# Side-chain swaps in a minibinder against a bacterial PIN family toxin

The target is the PIN family toxin component of a bacterial toxin-antitoxin system.

Target sequence: MPRSAVVDTSVLVSAFLFPNSVPGRVLALADQGVYALHFSPIILEEFSRSLRNPRLIKTYPYTEESVNQWLDDLHKIGSLFLKPLAELDPVCRDPDDDHVIAAALAVEADTIVTGDKDLLVLAQYQQIRILTARDFLDEIE

Starting binder: SEEEEREIKNLIFEAFTLLFKNIFKARKEGGDSERKEFVKKQRAMLVSIVKKIVSGDGSFEEKRKDLKELISEMKRFQ

Co-folded model of the target and the binder:
Amino acid sequence: MPRSAVVDTSVLVSAFLFPNSVPGRVLALADQGVYALHFSPIILEEFSRSLRNPRLIKTYPYTEESVNQWLDDLHKIGSLFLKPLAELDPVCRDPDDDHVIAAALAVEADTIVTGDKDLLVLAQYQQIRILTARDFLDEIE
Amino acid sequence: SEEEEREIKNLIFEAFTLLFKNIFKARKEGGDSERKEFVKKQRAMLVSIVKKIVSGDGSFEEKRKDLKELISEMKRFQ
Repeated sequence: MPRSAVVDTSVLVSAFLFPNSVPGRVLALADQGVYALHFSPIILEEFSRSLRNPRLIKTYPYTEESVNQWLDDLHKIGSLFLKPLAELDPVCRDPDDDHVIAAALAVEADTIVTGDKDLLVLAQYQQIRILTARDFLDEIE
Repeated sequence: SEEEEREIKNLIFEAFTLLFKNIFKARKEGGDSERKEFVKKQRAMLVSIVKKIVSGDGSFEEKRKDLKELISEMKRFQ
């Protein structure tokens, strides 16, 4: 059975800004069908919020057209899921990260792919492994 | 149903696309407090709908209606 993963916002932002980076290659493998990519609607909202950050806007010259194209690509590549997130007792140091774990539980993903140290420090939650984009790429490539 | 889920997914992506369009317009026009206030309201409404989806609140028809109304408002400010 193919691997399945939930990505967090850090991976999506990196893939958008740097398509040829490790996060960008992880997204490209989902497009090729190497693994099943899932994300919740919260991740889209967090992505939106990240791209409104004045420092990011000032540093990187992304445009309305590039954002729209990326949203179209993401819509085709990954599976936005509409299931309610799993209910969790608090897990992460930053409770704003618990939704990533709840999403992975809800879709029964085997992996969370993240650059967030608060998630990575857990290494695993139940049967779900928590990996960097580099480590995930090394396993599926 | 799969058709209903596909419709909601399409509406969500359309709403985020329109939100970014309005954000970029507000930045371009600089200092237009009416447009900036409208964008802030649109974002808050979209966040509310996302929260309903992830919590499991509301029926498919309620979510569909909320998204369509929000999209209609977003288009009015194009």

Every structure and binding effect here is a computed prediction, not a measurement.

## Step 1: asparagine in place of Ser55

The binder's Ser55, on helix 2, only grazes the target's Pro84. Carrying asparagine here, the binder is predicted to bind about as well as the starting design, which remains the current lead. Asparagine makes the same glancing contact, so the swap probably offers the target little that is new.

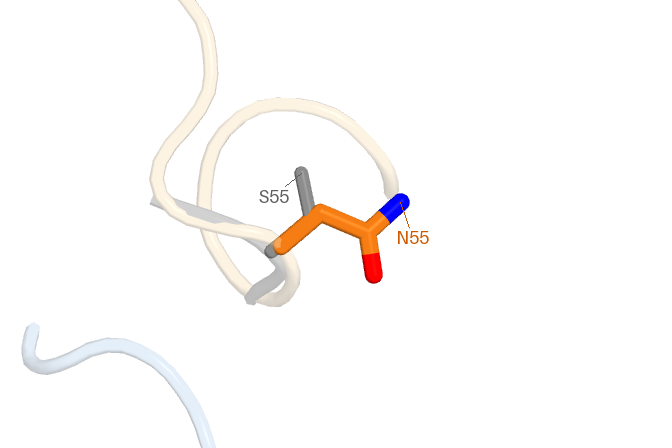
Asparagine in place of Ser55, with the old side chain gray, the new one orange and no target residue (blue in close-ups) near enough to draw. The close-ups each come from a single predicted structure, whose polar contacts are dashed; some don't hold up in repeat predictions, and the text doesn't count them.

## Step 2: methionine in place of Phe13

On binder helix 1, Phe13 rests against the target's Phe39, Leu44, Leu71, Leu74, His75 and Leu80. The methionine variant engages the target less strongly in the prediction than the current lead does. It keeps only Leu71 and His75, suggesting that a slim, flexible chain cannot cover this largely hydrophobic patch as a ring does.

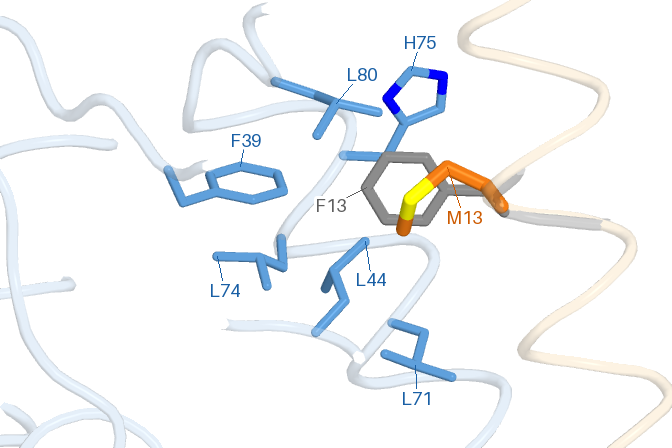
Methionine in place of Phe13, with target Phe39, Leu44, Leu71, Leu74, His75 and Leu80.

## Step 3: tryptophan in place of both Val54 and Ser55

The binder's Val54, on helix 2, touches target Ile42 and Leu85 and forms a backbone-to-backbone hydrogen bond with Leu85; Ser55 skims Pro84. With both tryptophans, the binder is a weaker predicted hit than the current lead.

Trp54 reaches the target's Ser40, Pro41, Ile42, His99 and Ala103 but loses the Leu85 bond, while Trp55 merely brushes Pro84 and Leu85. The added bulk may push the backbones apart, though neither swap is tested alone.

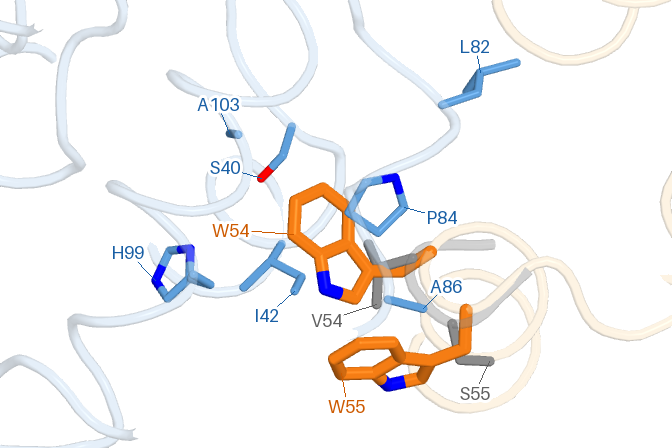
Tryptophan in place of Val54 and Ser55, with target Ser40, Ile42, Leu82, Pro84, Ala86, His99 and Ala103.

## Step 4: leucine in place of Glu5

Glu5, early in binder helix 1, lies against the target's Leu82. Leucine here leaves predicted binding essentially unchanged and is not kept. It meets the same Leu82, so making this contact more hydrophobic apparently adds little.

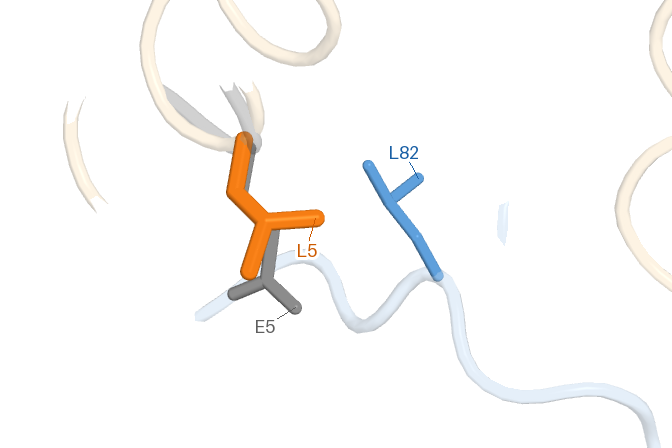
Leucine in place of Glu5, with target Leu82.

## Step 5: glutamine in place of Phe20, tyrosine in place of Val54

The binder's Phe20, on helix 1, contacts target Ser48, Leu51, Val67 and Leu71, while Val54 sits against Ile42 and Leu85. With these swaps, the binder is expected to hold the target more loosely than the current lead.

Gln20 hydrogen-bonds to target Arg52 and keeps Val67 but leaves the leucines, and Tyr54 preserves valine's contacts. The binder's Phe24 also loses Tyr62 and Thr63, and its Arg27 loses Ile57. Lost hydrophobic packing around position 20 is a plausible cause, but tyrosine may contribute.

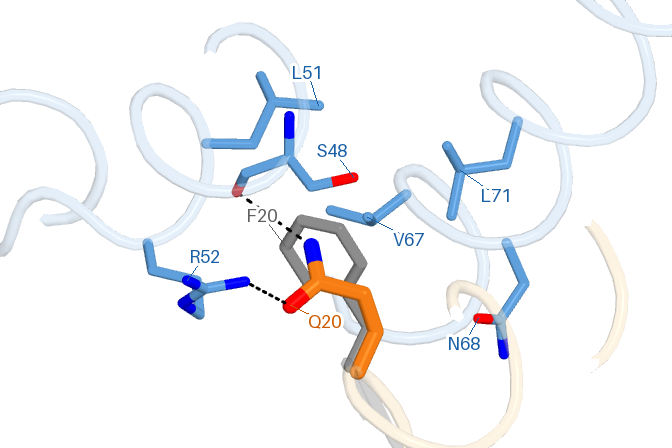
Glutamine in place of Phe20, with target Ser48, Leu51, Arg52, Val67, Asn68 and Leu71.

## Step 6: alanine in place of Arg27, isoleucine in place of Val54

Arg27, late in binder helix 1, touches the target's Ile57, and Val54 meets Ile42 and Leu85. As a result of this pair of swaps, predicted affinity decreases. Ala27 has no lasting target contact, whereas Ile54 retains valine's partners and backbone bond. Arginine's lost reach may matter, though the two effects cannot be separated.

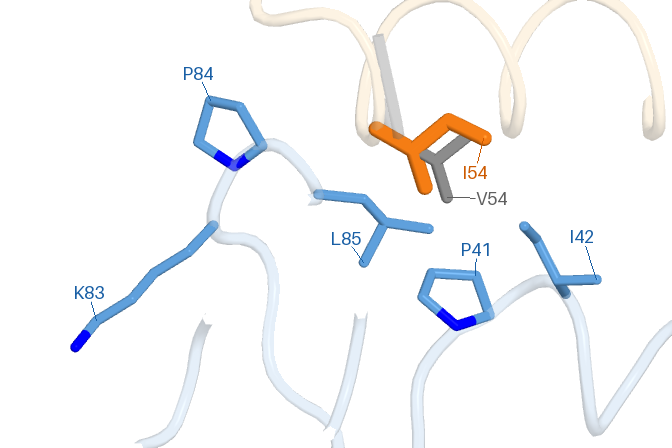
Isoleucine in place of Val54, with target Pro41, Ile42, Lys83, Pro84 and Leu85.

## Step 7: leucine in place of Val47

Val47, on binder helix 2, lies against the target's Glu45. Carrying leucine, the binder is modelled to bind much like the current lead, which stays. Leucine also touches only Glu45, and extra hydrocarbon probably has little to offer an acidic neighbor.

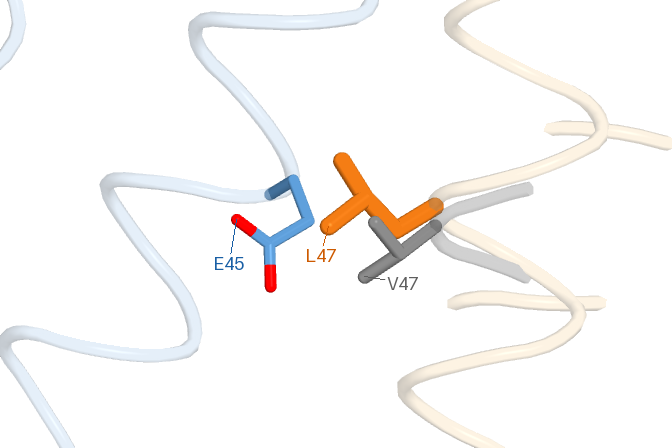
Leucine in place of Val47, with target Glu45.

## Step 8: leucine in place of Phe13

The binder's Phe13 spans the target patch of Phe39, Leu44, Leu71, Leu74, His75 and Leu80. The leucine variant is predicted to engage the target less strongly than the current lead. Leu13 keeps only His75, and the binder's Asn10 loses its hydrogen bond to that histidine. As with methionine, hydrophobicity seems insufficient without the ring's size and shape.

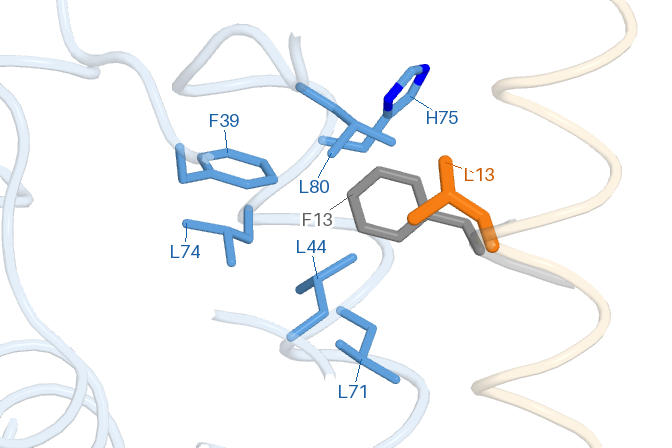
Leucine in place of Phe13, with target Phe39, Leu44, Leu71, Leu74, His75 and Leu80.

## Step 9: lysine in place of Val47

The binder's Val47 has target Glu45 as its only partner. With lysine, the binder is a stronger predicted hit and becomes the current lead.

Lys47 lies against Glu45 and also comes near the target's like-charged Arg49. Attraction to the glutamate could explain why lysine helps where leucine does not, but no salt bridge appears, so the contacts leave the gain partly unexplained.

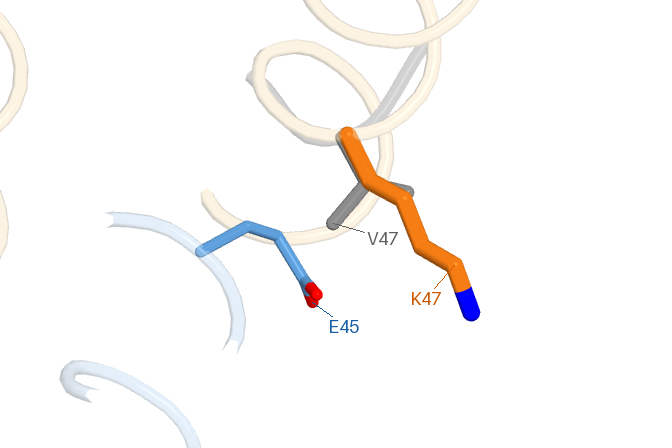
Lysine in place of Val47, with target Glu45.

## Step 10: serine in place of Leu19

Leu19, on binder helix 1, makes only slight contact with the target's Ser48. Serine leaves computed binding about where it was, and the current lead keeps leucine. Ser19 has no persistent target contact, which suggests that this position contributes little to the interface.

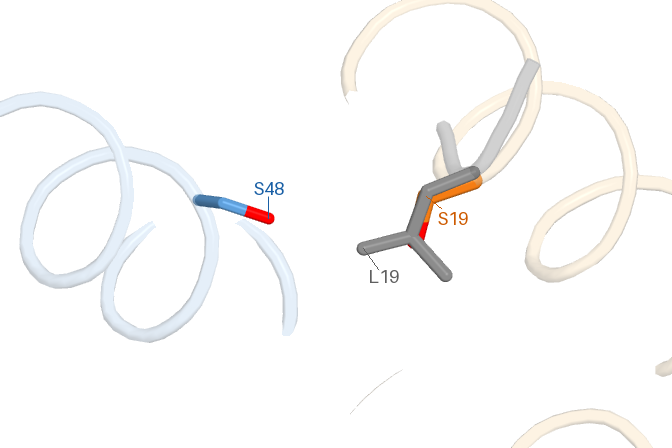
Serine in place of Leu19, with target Ser48.

## Step 11: lysine in place of Phe13, methionine in place of Phe16

The binder's Phe13 covers the target patch around Leu71 and Leu80; one turn along, Phe16 contacts Leu44, Glu45 and Ser48. With both replaced, the binder is predicted to bind more loosely than the current lead.

Lys13 forms a salt bridge with target Asp72 and keeps His75, but leaves the hydrophobic residues. Met16 loses Glu45, and the binder's Asn10 loses its bond to His75. The new charge pair apparently cannot repay the combined losses.

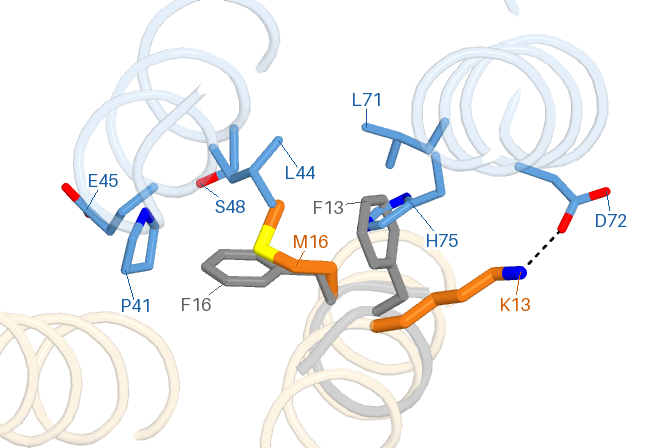
Lysine in place of Phe13 and methionine in place of Phe16, with target Pro41, Leu44, Glu45, Ser48, Leu71, Asp72 and His75.

## Step 12: glutamate in place of Lys9

Lys9, on binder helix 1, touches target Leu80 and Leu82 and hydrogen-bonds to the Leu80 backbone. As a result of the swap to glutamate, predicted affinity increases, and this design, which retains Lys47, becomes the current lead.

Glu9 hydrogen-bonds to target His75 while still touching Leu80, and the binder's Glu5 gains a salt bridge with Lys83. An acid probably suits this stretch because it can accept a hydrogen bond from histidine and removes a positive charge from the region facing Lys83.

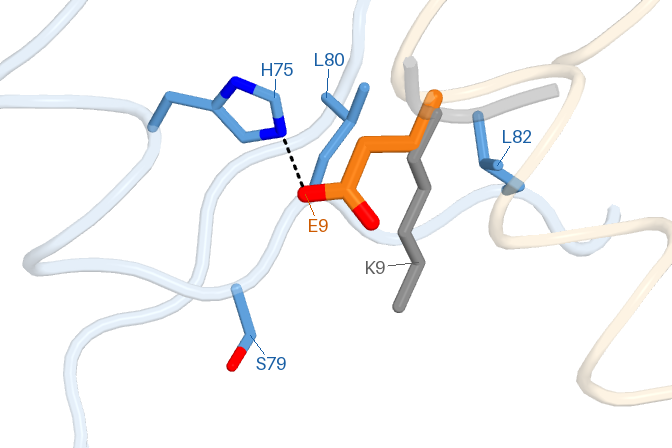
Glutamate in place of Lys9, with target His75, Ser79, Leu80 and Leu82.

## Step 13: arginine in place of Glu9, lysine in place of Phe13

The binder's Glu9 bonds to target His75 and touches Leu80, beside the patch that Phe13 covers. Carrying arginine and lysine, the binder is expected to bind worse than the current lead.

Arg9 bonds to the Leu80 backbone, as lysine did, and Lys13 again trades hydrophobic packing for target Asp72. The binder's Glu5 loses its bridge to Lys83, and Asn10 its bond to His75. Earlier steps suggest that both swaps could cost something.

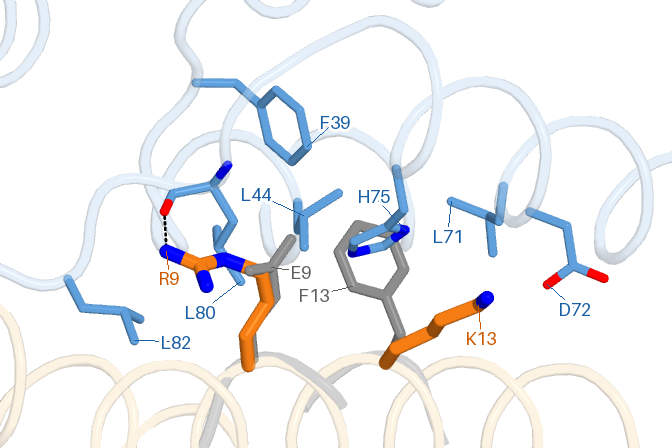
Arginine in place of Glu9 and lysine in place of Phe13, with target Phe39, Leu44, Leu71, Asp72, His75, Leu80 and Leu82.

## Step 14: aspartate in place of Glu5, valine in place of Phe16

The binder's Glu5 pairs with target Lys83, and Phe16 rests on Leu44, Glu45 and Ser48. This variant engages the target less strongly in the model than the current lead does.

Asp5 keeps the salt bridge and touches Leu82, while Val16 gives up the ring's partners for Leu71. That makes the smaller side chain at 16 the likelier cause, though it is not isolated.

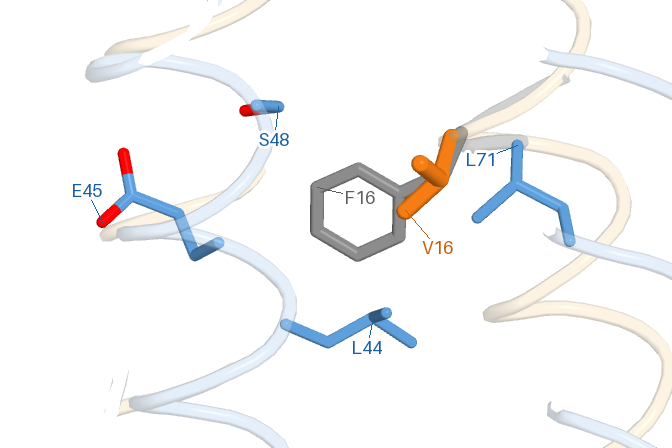
Valine in place of Phe16, with target Leu44, Glu45, Ser48 and Leu71.

## Step 15: leucine in place of Phe24

Phe24, on binder helix 1, lies across the target's Tyr62, Thr63, Glu64 and Val67. With leucine, the binder is a weaker predicted hit than the current lead. Leu24 keeps only Tyr62 and Glu64. The broad ring seems to suit this surface better, even though the binder's Arg43 gains a salt bridge with Glu45 in the variant.

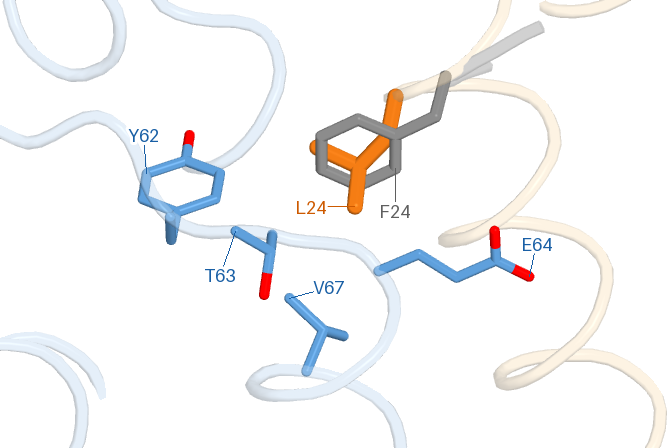
Leucine in place of Phe24, with target Tyr62, Thr63, Glu64 and Val67.

## Step 16: proline in place of Arg43

Arg43, on binder helix 2, touches the target's Arg52, bringing positive charges together. Proline leaves predicted binding roughly unchanged and is not adopted. Pro43 still touches Arg52 without the repulsion. Either that repulsion is mild, or proline's tendency to disturb helices offsets the relief.

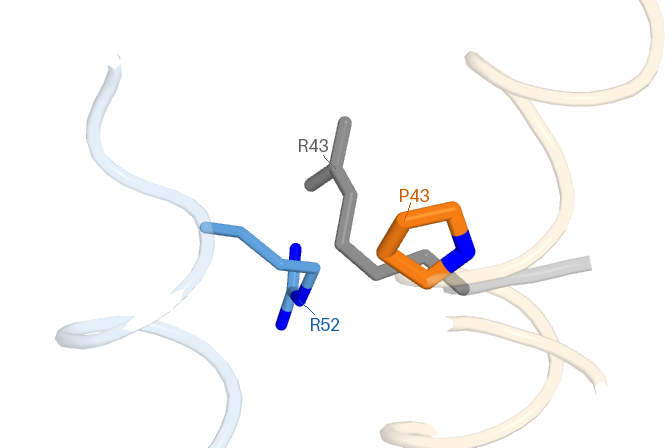
Proline in place of Arg43, with target Arg52.

## Step 17: alanine in place of both Ile23 and Val54

Ile23, on binder helix 1, contacts target Arg52. In the current lead, Val54 touches Pro41, Ile42 and Leu85. With both alanines, the binder is predicted to bind more tightly and takes over as the current lead.

Ala23 only brushes Arg52, and Ala54 loses Pro41 but keeps Ile42, Leu85 and the backbone bond. The binder's Phe24 gains Ile57 and loses Val67. Smaller side chains may let the helices settle better, but the contacts give no clear explanation, and neither alanine can be credited alone.

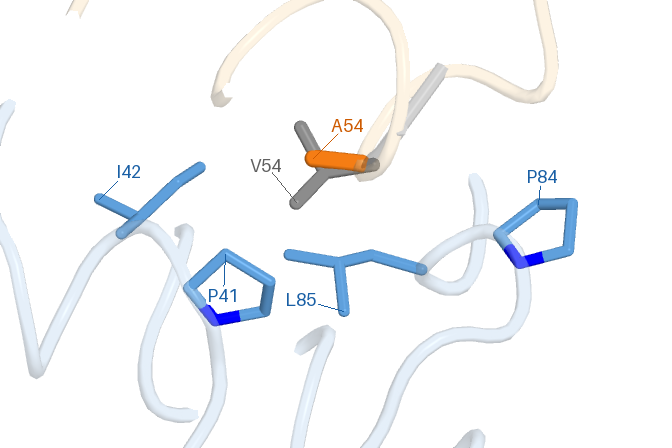
Alanine in place of Val54, with target Pro41, Ile42, Pro84 and Leu85.

## Step 18: leucine in place of Arg27

The binder's Arg27 now hydrogen-bonds to the backbone of target Arg52. As a result of the swap to leucine, computed affinity decreases relative to the current lead. Leu27 cannot make that bond and only grazes Ile57. Together with the alanine in step 6, this suggests that the position benefits from a long, polar side chain.

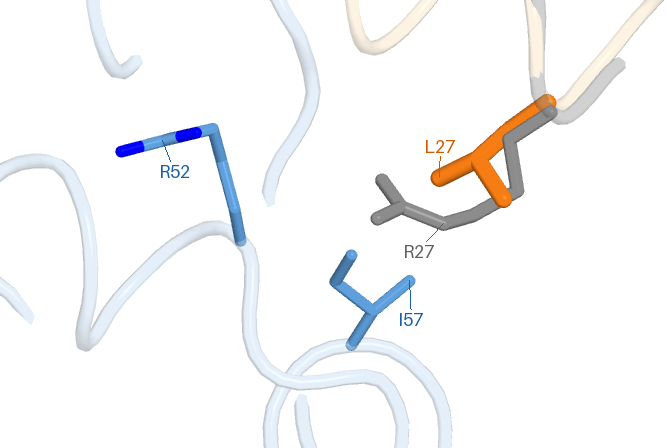
Leucine in place of Arg27, with target Arg52 and Ile57.

## The resulting design

The best design comes from step 17, with glutamate in place of Lys9, lysine in place of Val47, and alanine in place of Ile23 and Val54. It is predicted to bind far better than the starting design, and its interface is modelled with confidence.

Final binder: SEEEEREIENLIFEAFTLLFKNAFKARKEGGDSERKEFVKKQRAMLKSIVKKIASGDGSFEEKRKDLKELISEMKRFQ

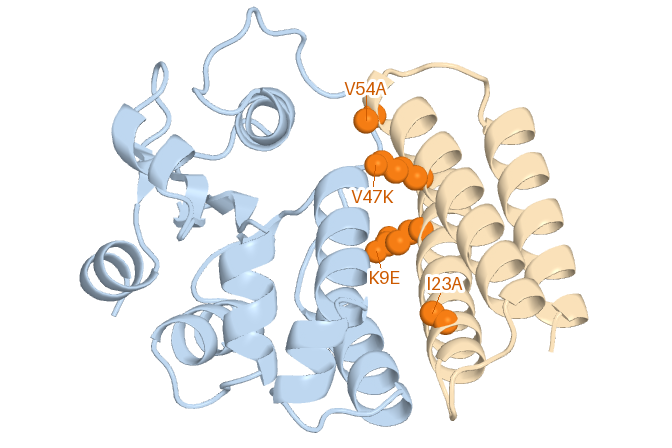
The final complex, with the target pale blue, the binder pale orange and side chains that differ from the start as orange spheres.

## What this target wants from a binder

The predictions favor a row of phenylalanines along binder helix 1. Phe13 covers the target's Phe39, Leu44, Leu71, His75 and Leu80, while Phe24 meets Ile57 and Glu64; smaller hydrophobic replacements weaken predicted binding at both positions. Phe16, against Leu44, Glu45 and Ser48, and Phe20, against Leu51, Arg52 and Val67, also look worth keeping, although they are only replaced in paired swaps.

Around this core, the predictions favor binder glutamate at 9 for target His75, lysine at 47 beside Glu45, and arginine at 27 for the Arg52 backbone. Alanines at 23 and 54 are favored as a pair, with the backbone bond from 54 to target Leu85 intact. The single swaps tried at binder positions 5, 19, 43 and 55 make little difference.

The predictions argue against trading an aromatic ring for a polar contact, returning positive charge to position 9, or crowding positions 54 and 55 with bulky rings, though each is seen mainly in paired swaps.